# Mutations in a minibinder against a DUF1825 domain-containing protein

The target was a DUF1825 domain-containing protein.

Target sequence: MSDFFDSEIIQEELSEINEMQEKIYESFITFGNMSREQKLEHVEILTNLLEKQQVMYTRLSLSDDPKAIEMRDNLRKSVSSMGFPPETDMLTLFSSMNATIKSLKDYIED

Starting binder sequence: LSKEELRRLIRRTERHFRAVEEIAERVRRQGPTPENRAIVKEAFLTKIQFIILLSFLRPALAR

The two are predicted to dock like this:
């Protein structure tokens, strides 16, 4: 039985995602006081974080590990709690998030 | 990541999620200005990303 979380690559990716989310949180609480350049940097971090989460989701979708299956189930449930239909495809979710990031970027650059 | 570190990250992420929710709610009550809409939009993104991280971390702790 392979443990998805025993992978050093997976552990590194989780650590990187957590660090980026900490930066996102810190920037979010000051967003209204940020300059245009600071807001653009914040949006760049959001984009990079989304890319890493999509890669991690792809790794999950290819794994037979029971823990990876549990992660996919938990993610589906959590997405439903955000108001998305239960059958929402994760690719559709990621596409929606990318569109929202673009809208935010367009607002900042406008 | 150790079990202790995972537990710490989960609790911190949950705290950050609640803080973002509170800020977004306050901003919504201030009215639908372009800046307030941008903040609410960012809060929505940030909350989804926190939920995704928790969906990775919680099963890792349970193993």
């Amino acid at each position: 039985m392979s443990d998805f979380f025993d992978s050093e690559i997976i552990q590194e990716e989780l650590s990187e995602i957590n660090e980026m989310q900490e930066k996102i949180y810190e920037s979010f609480i000051t967003f209204g006081n940020m300059s245009r350049e600071q807001k653009l940097e914040h949006v760049e971090i959001l984009t990079n974080l989304l890319e890493k989460q999509q890669v991690m989701y792809t790794r999950l979708s290819l794994s037979d590990d029971p823990k990876a299956i549990e992660m996919r189930d938990n993610l589906r449930k959590s997405v439903s709690s955000m108001g998305f239909p239960p059958e929402t495809d994760m690719l559709t979710l990621f596409s929606s998030m990318n569109a929202t990031i673009k809208s935010l970027k367009d607002y900042i650059e406008d | 990541l150790s079990k202790e570190e995972l537990r710490r990250l989960i609790r911190r992420t949950e705290r950050h999620f609640r803080a973002v929710e509170e800020i977004a709610e306050r901003v919504r009550r201030q009215g639908p200005t372009p800046e307030n809409r941008a903040i609410v939009k960012e809060a929505f993104l940030t909350k989804i990303q926190f939920i995704i991280l928790l969906s990775f971390l919680r099963p890792a702790l349970a193993r």

All structures and outcomes here were computed, so each verdict reflects a predicted interface and not a measured affinity.

## Q49→S and S55→L

The first variant combined Q49→S with S55→L in the binder's second helix, and predicted affinity stayed about the same. Serine gave up the glutamine's packing against target L49, Q53 and M97, although its side chain found a hydrogen bond to target Q21. Leucine at 55 kept the contact with target L75 and added M71. A loss and a gain may have cancelled, and the starting design remained the parent sequence.

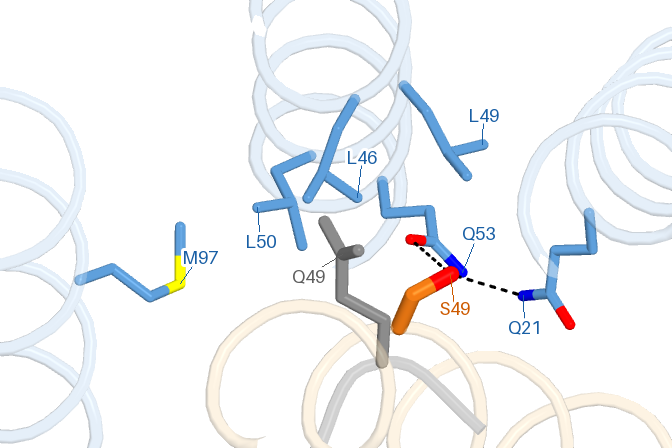
Binder Q49→S, with the old side chain in gray, the new one in orange, and target residues including Q21, L49, Q53 and M97 in blue. These views use one predicted model apiece and draw its polar contacts as dashes; the text goes by what most predictions agree on, which may be fewer bonds.

## E42→D

The single mutation E42→D made a better predicted binder. Aspartate kept the glutamate's hydrogen bond to target H42 and its packing against F28, H42 and L104. It no longer reached target F31, which binder A38 now touched. Since both residues are acidic, the likely advantage was fit: a side chain shorter by one methylene may hold its carboxylate at the histidine with less strain. This variant became the parent sequence.

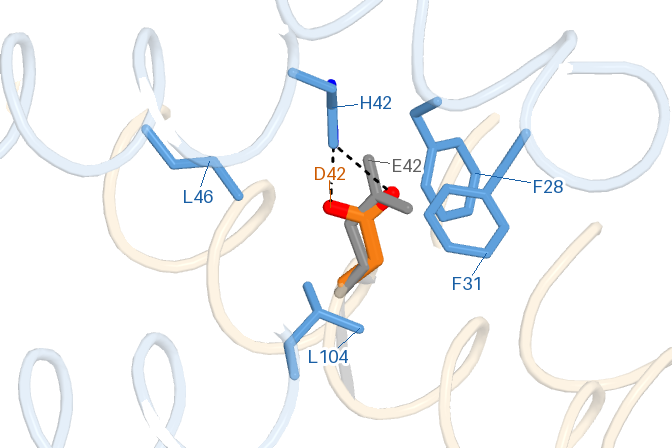
E42→D among target F28, F31, H42, L46 and L104.

## H16→L and I48→L

Pairing H16→L with I48→L made little difference to predicted binding. On the first helix, leucine lay against target Y25 as the histidine had. On the second, leucine met the same target residues as isoleucine, namely M82, F84, L93 and M97. That hydrophobic patch seemed indifferent to where the side chain branched. Neither mutation was kept.

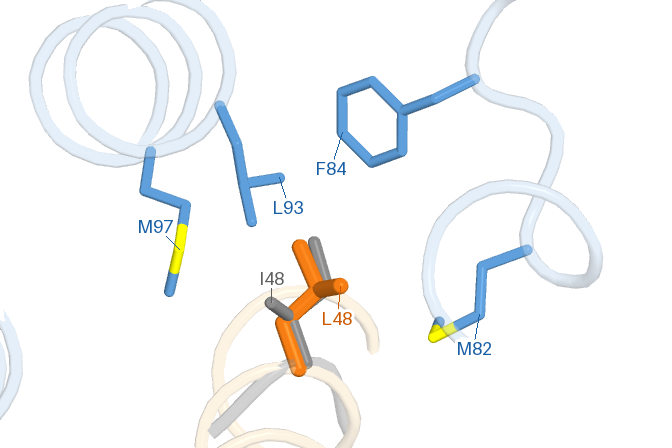
I48→L beside target M82, F84, L93 and M97.

## L45→P

With L45→P, predicted affinity was essentially unchanged. Proline held on to target M97 and I101 but lost L46 and T100, while the neighbouring binder F44 picked up target S96 and M97. Those additions may have compensated. Proline lacks a backbone amide hydrogen and usually destabilizes the middle of a helix, so this tolerance deserved some caution. The parent sequence retained leucine.

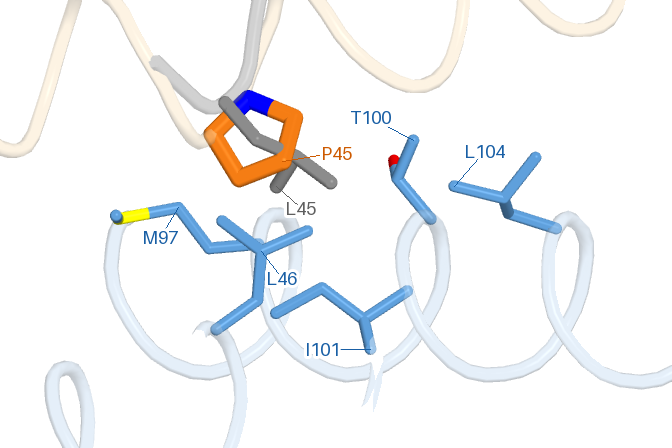
L45→P with target L46, M97, T100 and I101.

## I52→K and F56→S

The variant carrying I52→K and F56→S was predicted to bind more weakly. Binder F56 had sat among target L14, M56, L60 and M71, whereas serine only grazed the surface. Lysine at 52 still met target Q53 but lost L75. Both mutations replaced hydrophobic packing with polar side chains, a plausible cost that could not be divided between them. Both were dropped.

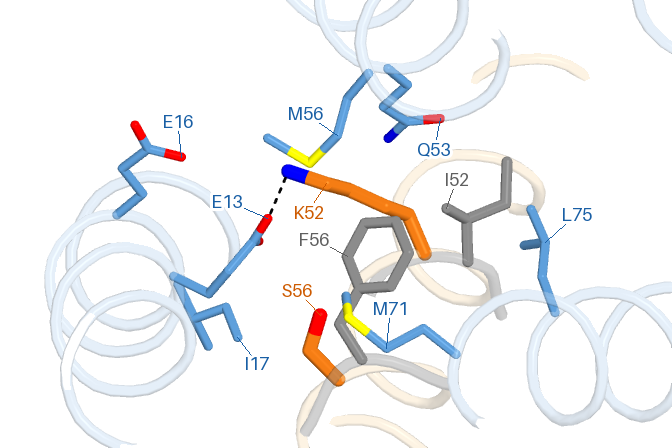
F56→S and I52→K near target I17, Q53, M56, M71 and L75.

## I48→R and F56→L

Together, I48→R and F56→L were expected neither to help nor to hurt. Arginine lost target F84 and L93 but still lay along M82 and M97, and it hydrogen-bonded to the M82 backbone. Leucine at 56 preserved the contacts with target L14, M56 and M71, missing only L60. A smaller hydrophobic residue could apparently do much of the ring's job. The parent sequence stayed as it was.

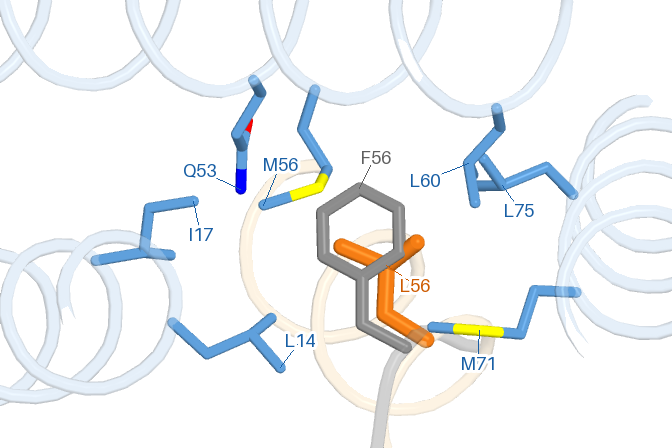
F56→L with target L14, M56, L60 and M71 around it.

## H16→L and D42→M

Predicted affinity fell when H16→L was combined with D42→M. Leucine at 16 touched target Q21 as well as Y25. Methionine packed against target F28, F31 and L104, but both the contact and the hydrogen bond with H42 disappeared. Because H16→L had been tolerated in an earlier pair, removing the histidine's polar partner was the likelier cause. The variant was set aside.

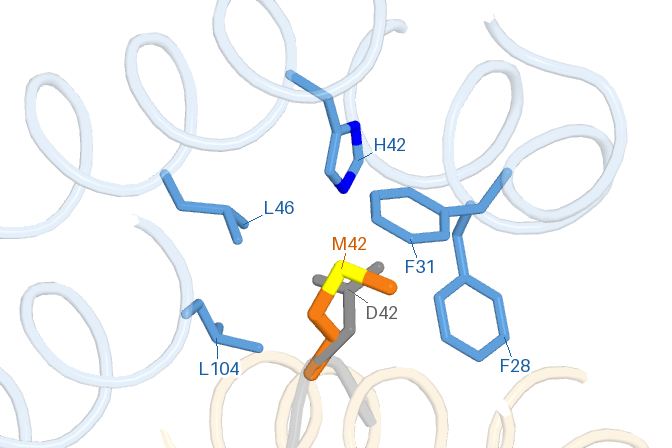
D42→M among target F28, F31, H42 and L104.

## L45→W

On its own, L45→W produced a far poorer predicted binder. Leucine had fitted among target L46, M97, T100 and I101. Tryptophan lost L46 and I101 and lay toward target F84, L93 and S96, with a hydrogen bond to T100. Meanwhile binder I48 lost its contact with target L93. The indole was probably too large for the leucine's place and intruded on its neighbour's, so the new contacts brought no net benefit. Leucine stayed.

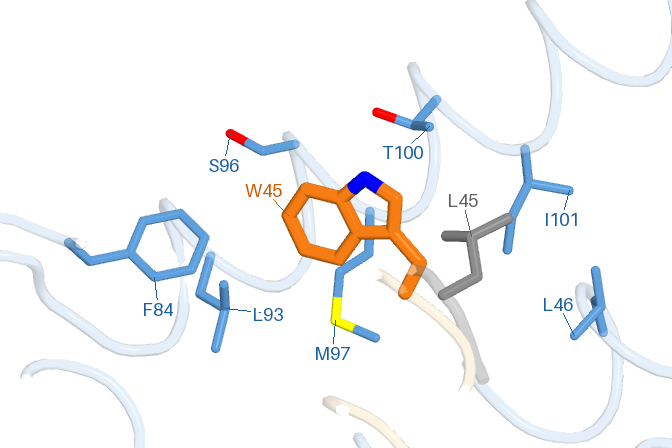
L45→W with target L46, F84, L93, S96, T100 and I101.

## L1→Y and A38→Y

The combination of L1→Y and A38→Y was expected to hurt binding. The N-terminal tyrosine added packing against target L14 and S15 and hydrogen bonds to S15 and N18. Tyrosine at 38 kept the alanine's target partners, F31 and Y107, and extended to L104 and I108. These gains did not explain the result. One clue was that binder D42 stopped packing against target H42, perhaps because of the added bulk one helical turn away. Neither tyrosine was carried forward.

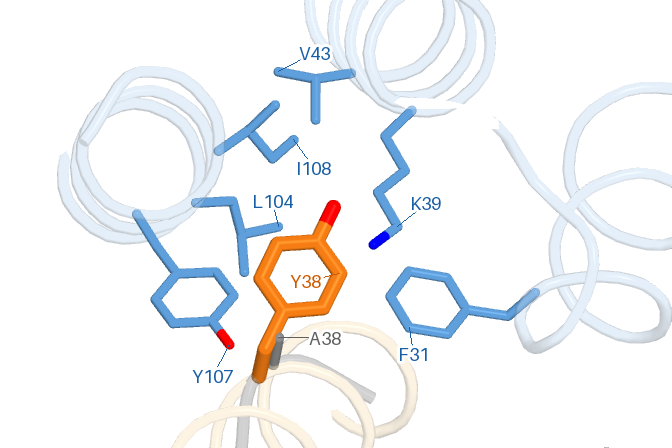
A38→Y beside target F31, L104, Y107 and I108.

## P59→A and R63→S

At the binder's C-terminal end, P59→A and R63→S were made together, and predicted affinity rose. Alanine touched target F5 and M71 just as proline had. Serine stayed against target F5 but gave up the arginine's salt bridge to D6. Nearby, binder S55 gained target M71 and binder F56 gained target I17. Removing the proline may have let the end of the helix settle more comfortably, though neither mutation was tested alone. Both entered the parent sequence, joining D42.

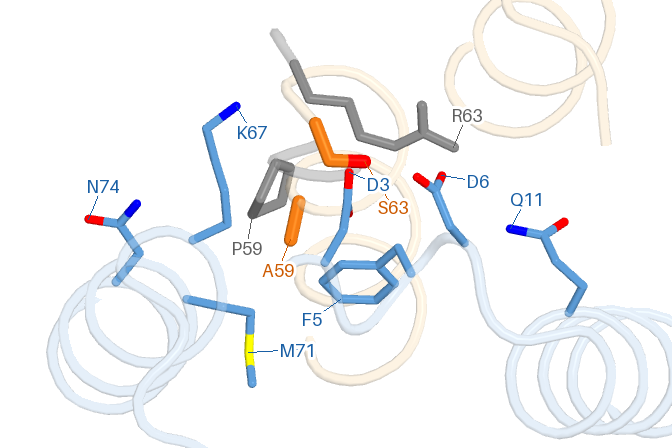
P59→A and R63→S near target F5, D6, K67 and M71.

## F44→Q and K47→W

A variant with F44→Q and K47→W was a poorer predicted binder than the updated parent sequence. Phenylalanine had rested on target F84, while glutamine found no stable partner, and binder I48 lost its hold on F84 too. Tryptophan, for all its size, touched only target M82, as lysine had. Reduced cover of the target's F84 was a reasonable explanation, and the pair was discarded.

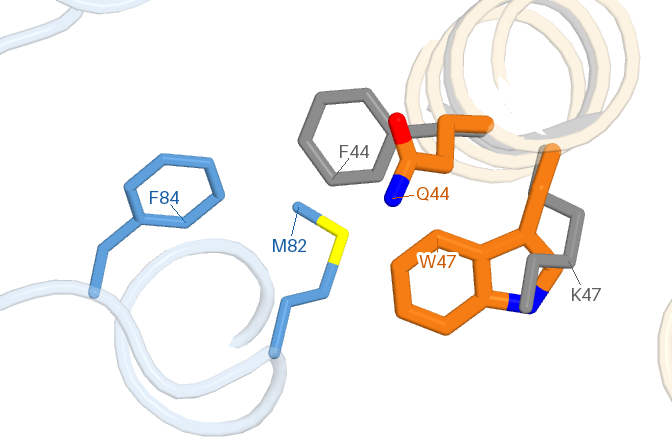
F44→Q and K47→W with target M82 and F84.

## Q49→S and A62→G

When Q49→S was paired with A62→G, the design was predicted to bind more weakly. Serine again lost the packing against target L49, Q53 and M97, along with the hydrogen bond to the L46 backbone. Glycine lost the backbone hydrogen bond that alanine had made to target K67, and it may also have loosened the helix. Since Q49→S had been neutral alongside S55→L, either that leucine had masked its cost or glycine contributed here. Neither mutation was retained.

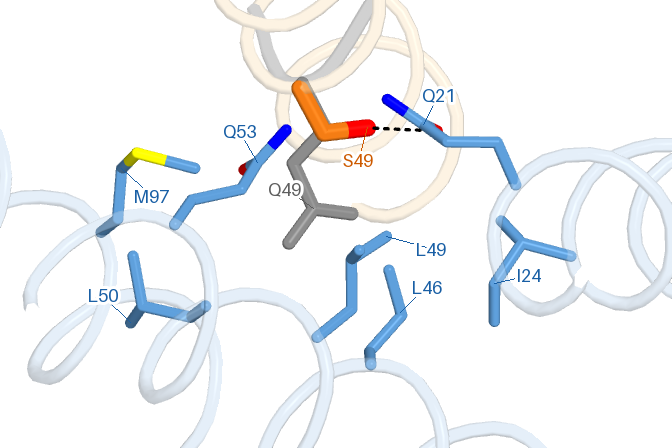
Q49→S among target Q21, L46, L49, Q53 and M97.

## F56→K

The lone mutation F56→K made predicted affinity fall sharply. Lysine still ran past target L14, M56 and M71 and hydrogen-bonded to Q53, but it lost the ring's contacts with I17 and L60. Binder Q49 also lost its hydrogen bonds to target L46 and Q53. Placing a charge in this largely nonpolar pocket probably cost more in desolvation than a hydrogen bond could repay, consistent with the earlier tolerance of leucine. Phenylalanine was kept.

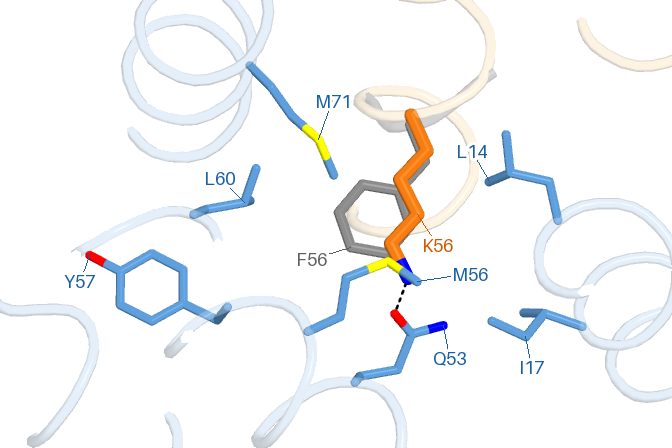
F56→K surrounded by target L14, I17, Q53, M56, L60 and M71.

## D42→F and L45→Y

Introducing D42→F with L45→Y was expected to hurt a great deal. Phenylalanine spread over more of the target, adding F31, V43, L46 and I108, but it could not hydrogen-bond to H42. Tyrosine at 45 lost target L46 and I101, as tryptophan had. Each mutation thus repeated a feature of an earlier setback, and either or both could have been responsible. The parent sequence was unchanged.

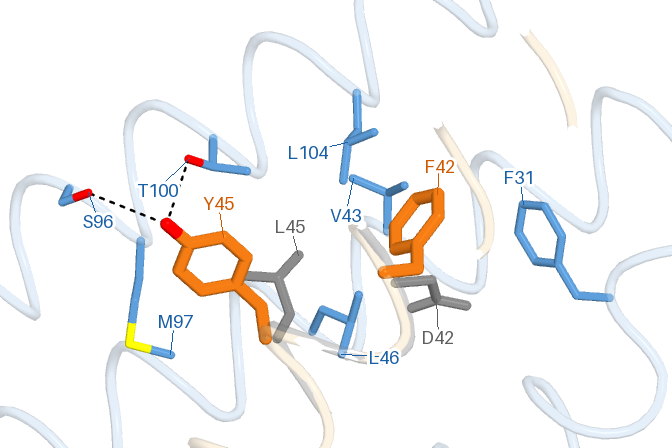
D42→F and L45→Y with target F31, V43, L46, M97, T100 and L104.

## I52→Y

By itself, I52→Y lowered predicted affinity. In the parent sequence isoleucine touched only target Q53, and tyrosine added I17, M56 and M71. However, binder Q49 lost its hydrogen bonds to target L46 and Q53, and binder I48 slipped off target F84. The larger ring seemed to make its contacts at the expense of the preceding helical turn, and it was not adopted.

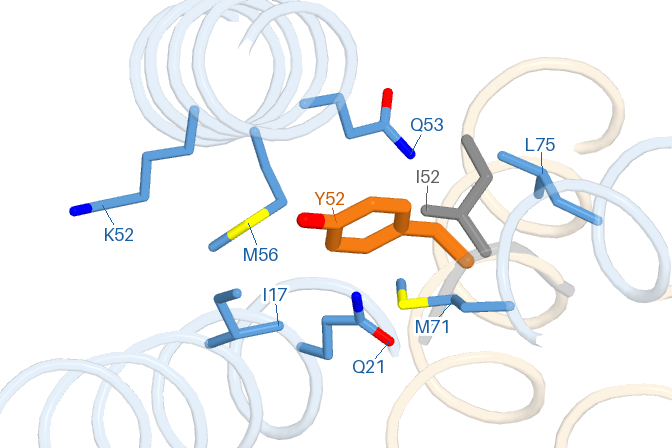
I52→Y beside target I17, Q53, M56 and M71.

## L9→M and A59→G

Predicted binding held about level with L9→M and A59→G. Methionine took over the leucine's contact with target N18. Glycine only brushed target F5 and M71, against which alanine had packed, suggesting that the methyl group at 59 contributed little. The parent sequence kept L9 and A59.

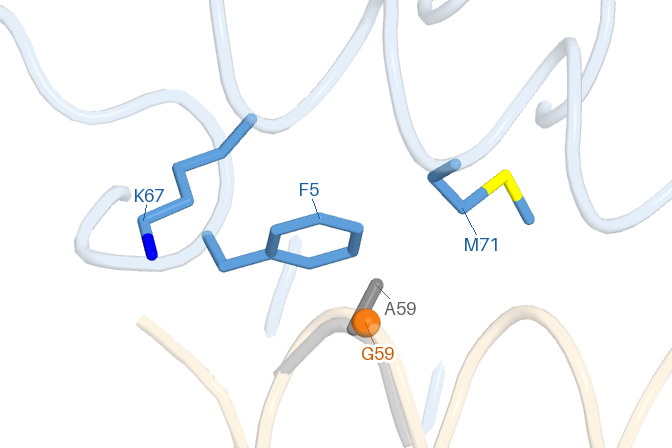
A59→G near target F5, K67 and M71.

## D42→S and I52→Y

With D42→S and I52→Y together, the design was predicted to bind much more weakly. This time tyrosine packed against target Q53, M56 and L75 and hydrogen-bonded to the backbone at Q53 and Y57. Serine kept a hydrogen bond to target H42 but no longer packed against H42 or L104. The fall was larger than for I52→Y alone, which pointed to an added cost from serine. A hydrogen bond at 42 was apparently insufficient without the aspartate's charge or packing. The variant was rejected.

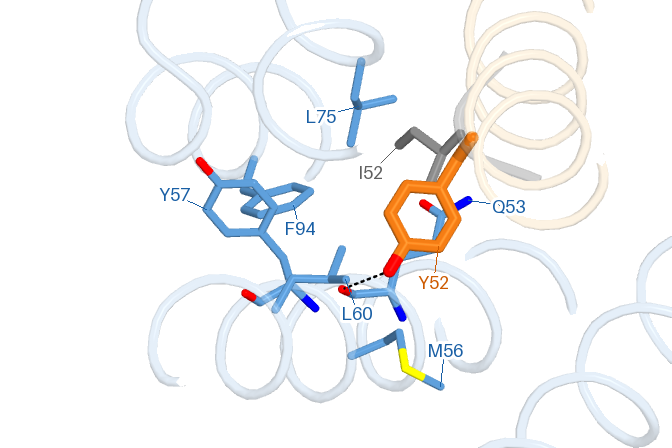
I52→Y with target Q53, M56, Y57 and L75.

## F50→M and S55→Y

The variant bearing F50→M and S55→Y was predicted to bind more tightly. Methionine preserved the packing against target Q21 and Y25 and added a backbone hydrogen bond to Q21. Serine at 55 had reached only target M71 and L75, whereas tyrosine also covered Y57, L60 and R72, although binder F56 ceded its contact with M71. Filling this largely hydrophobic surface with a ring was an attractive explanation, but the methionine's share could not be separated out. Both mutations were kept.

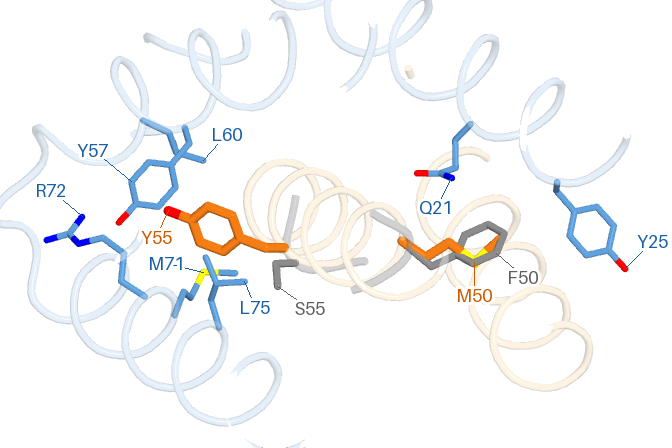
F50→M and S55→Y with target Q21, Y25, Y57, L60, M71, R72 and L75.

## E42→D, F50→M, S55→Y, P59→A and R63→S combined

The best design overall carried these five mutations. It was a far better predicted binder than the starting design, and its interface was modelled with confidence.

Final binder sequence: LSKEELRRLIRRTERHFRAVEEIAERVRRQGPTPENRAIVKDAFLTKIQMIILLYFLRAALAS

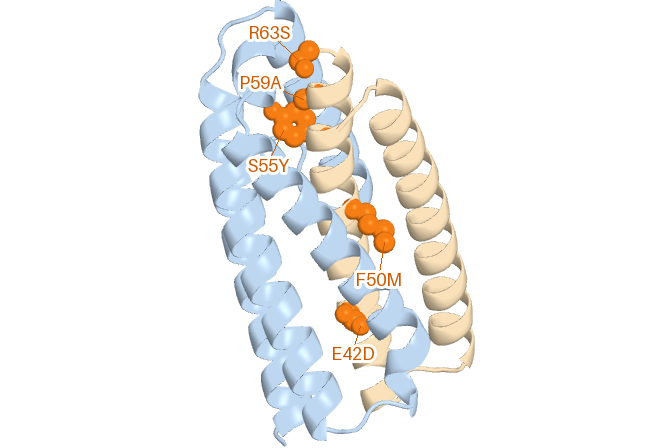
The whole final complex, with the target in pale blue, the binder in pale orange and the side chains that differ from the start as orange spheres.

## What the predictions favored

The modelled interface rested mainly on the binder's second helix, with the first helix lying along target N18, E22, Y25 and F28. At binder position 42, the predictions favored aspartate, a short acidic partner for target H42. It outperformed glutamate, and every variant containing methionine, phenylalanine or serine there fared worse, though each carried a second mutation.

Further along, they favored hydrophobic side chains matched to the available space: leucine at 45 against target L46 and I101, isoleucine at 52 by target Q53, and phenylalanine at 56 by target M56 and L60, where leucine also seemed acceptable. Binder F44 and Q49 looked worth preserving, on less direct evidence. Methionine at 50 with tyrosine at 55 was favored as a pair, as was alanine at 59 with serine at 63, while positions 9, 16 and 48 appeared more permissive.

The clearest things to avoid were lysine in the nonpolar pocket around position 56 and large aromatic residues at 45 or 52. Extra contacts alone did not raise predicted affinity, and the predictions favored added bulk only where it left the interactions of binder D42, L45 and Q49 intact.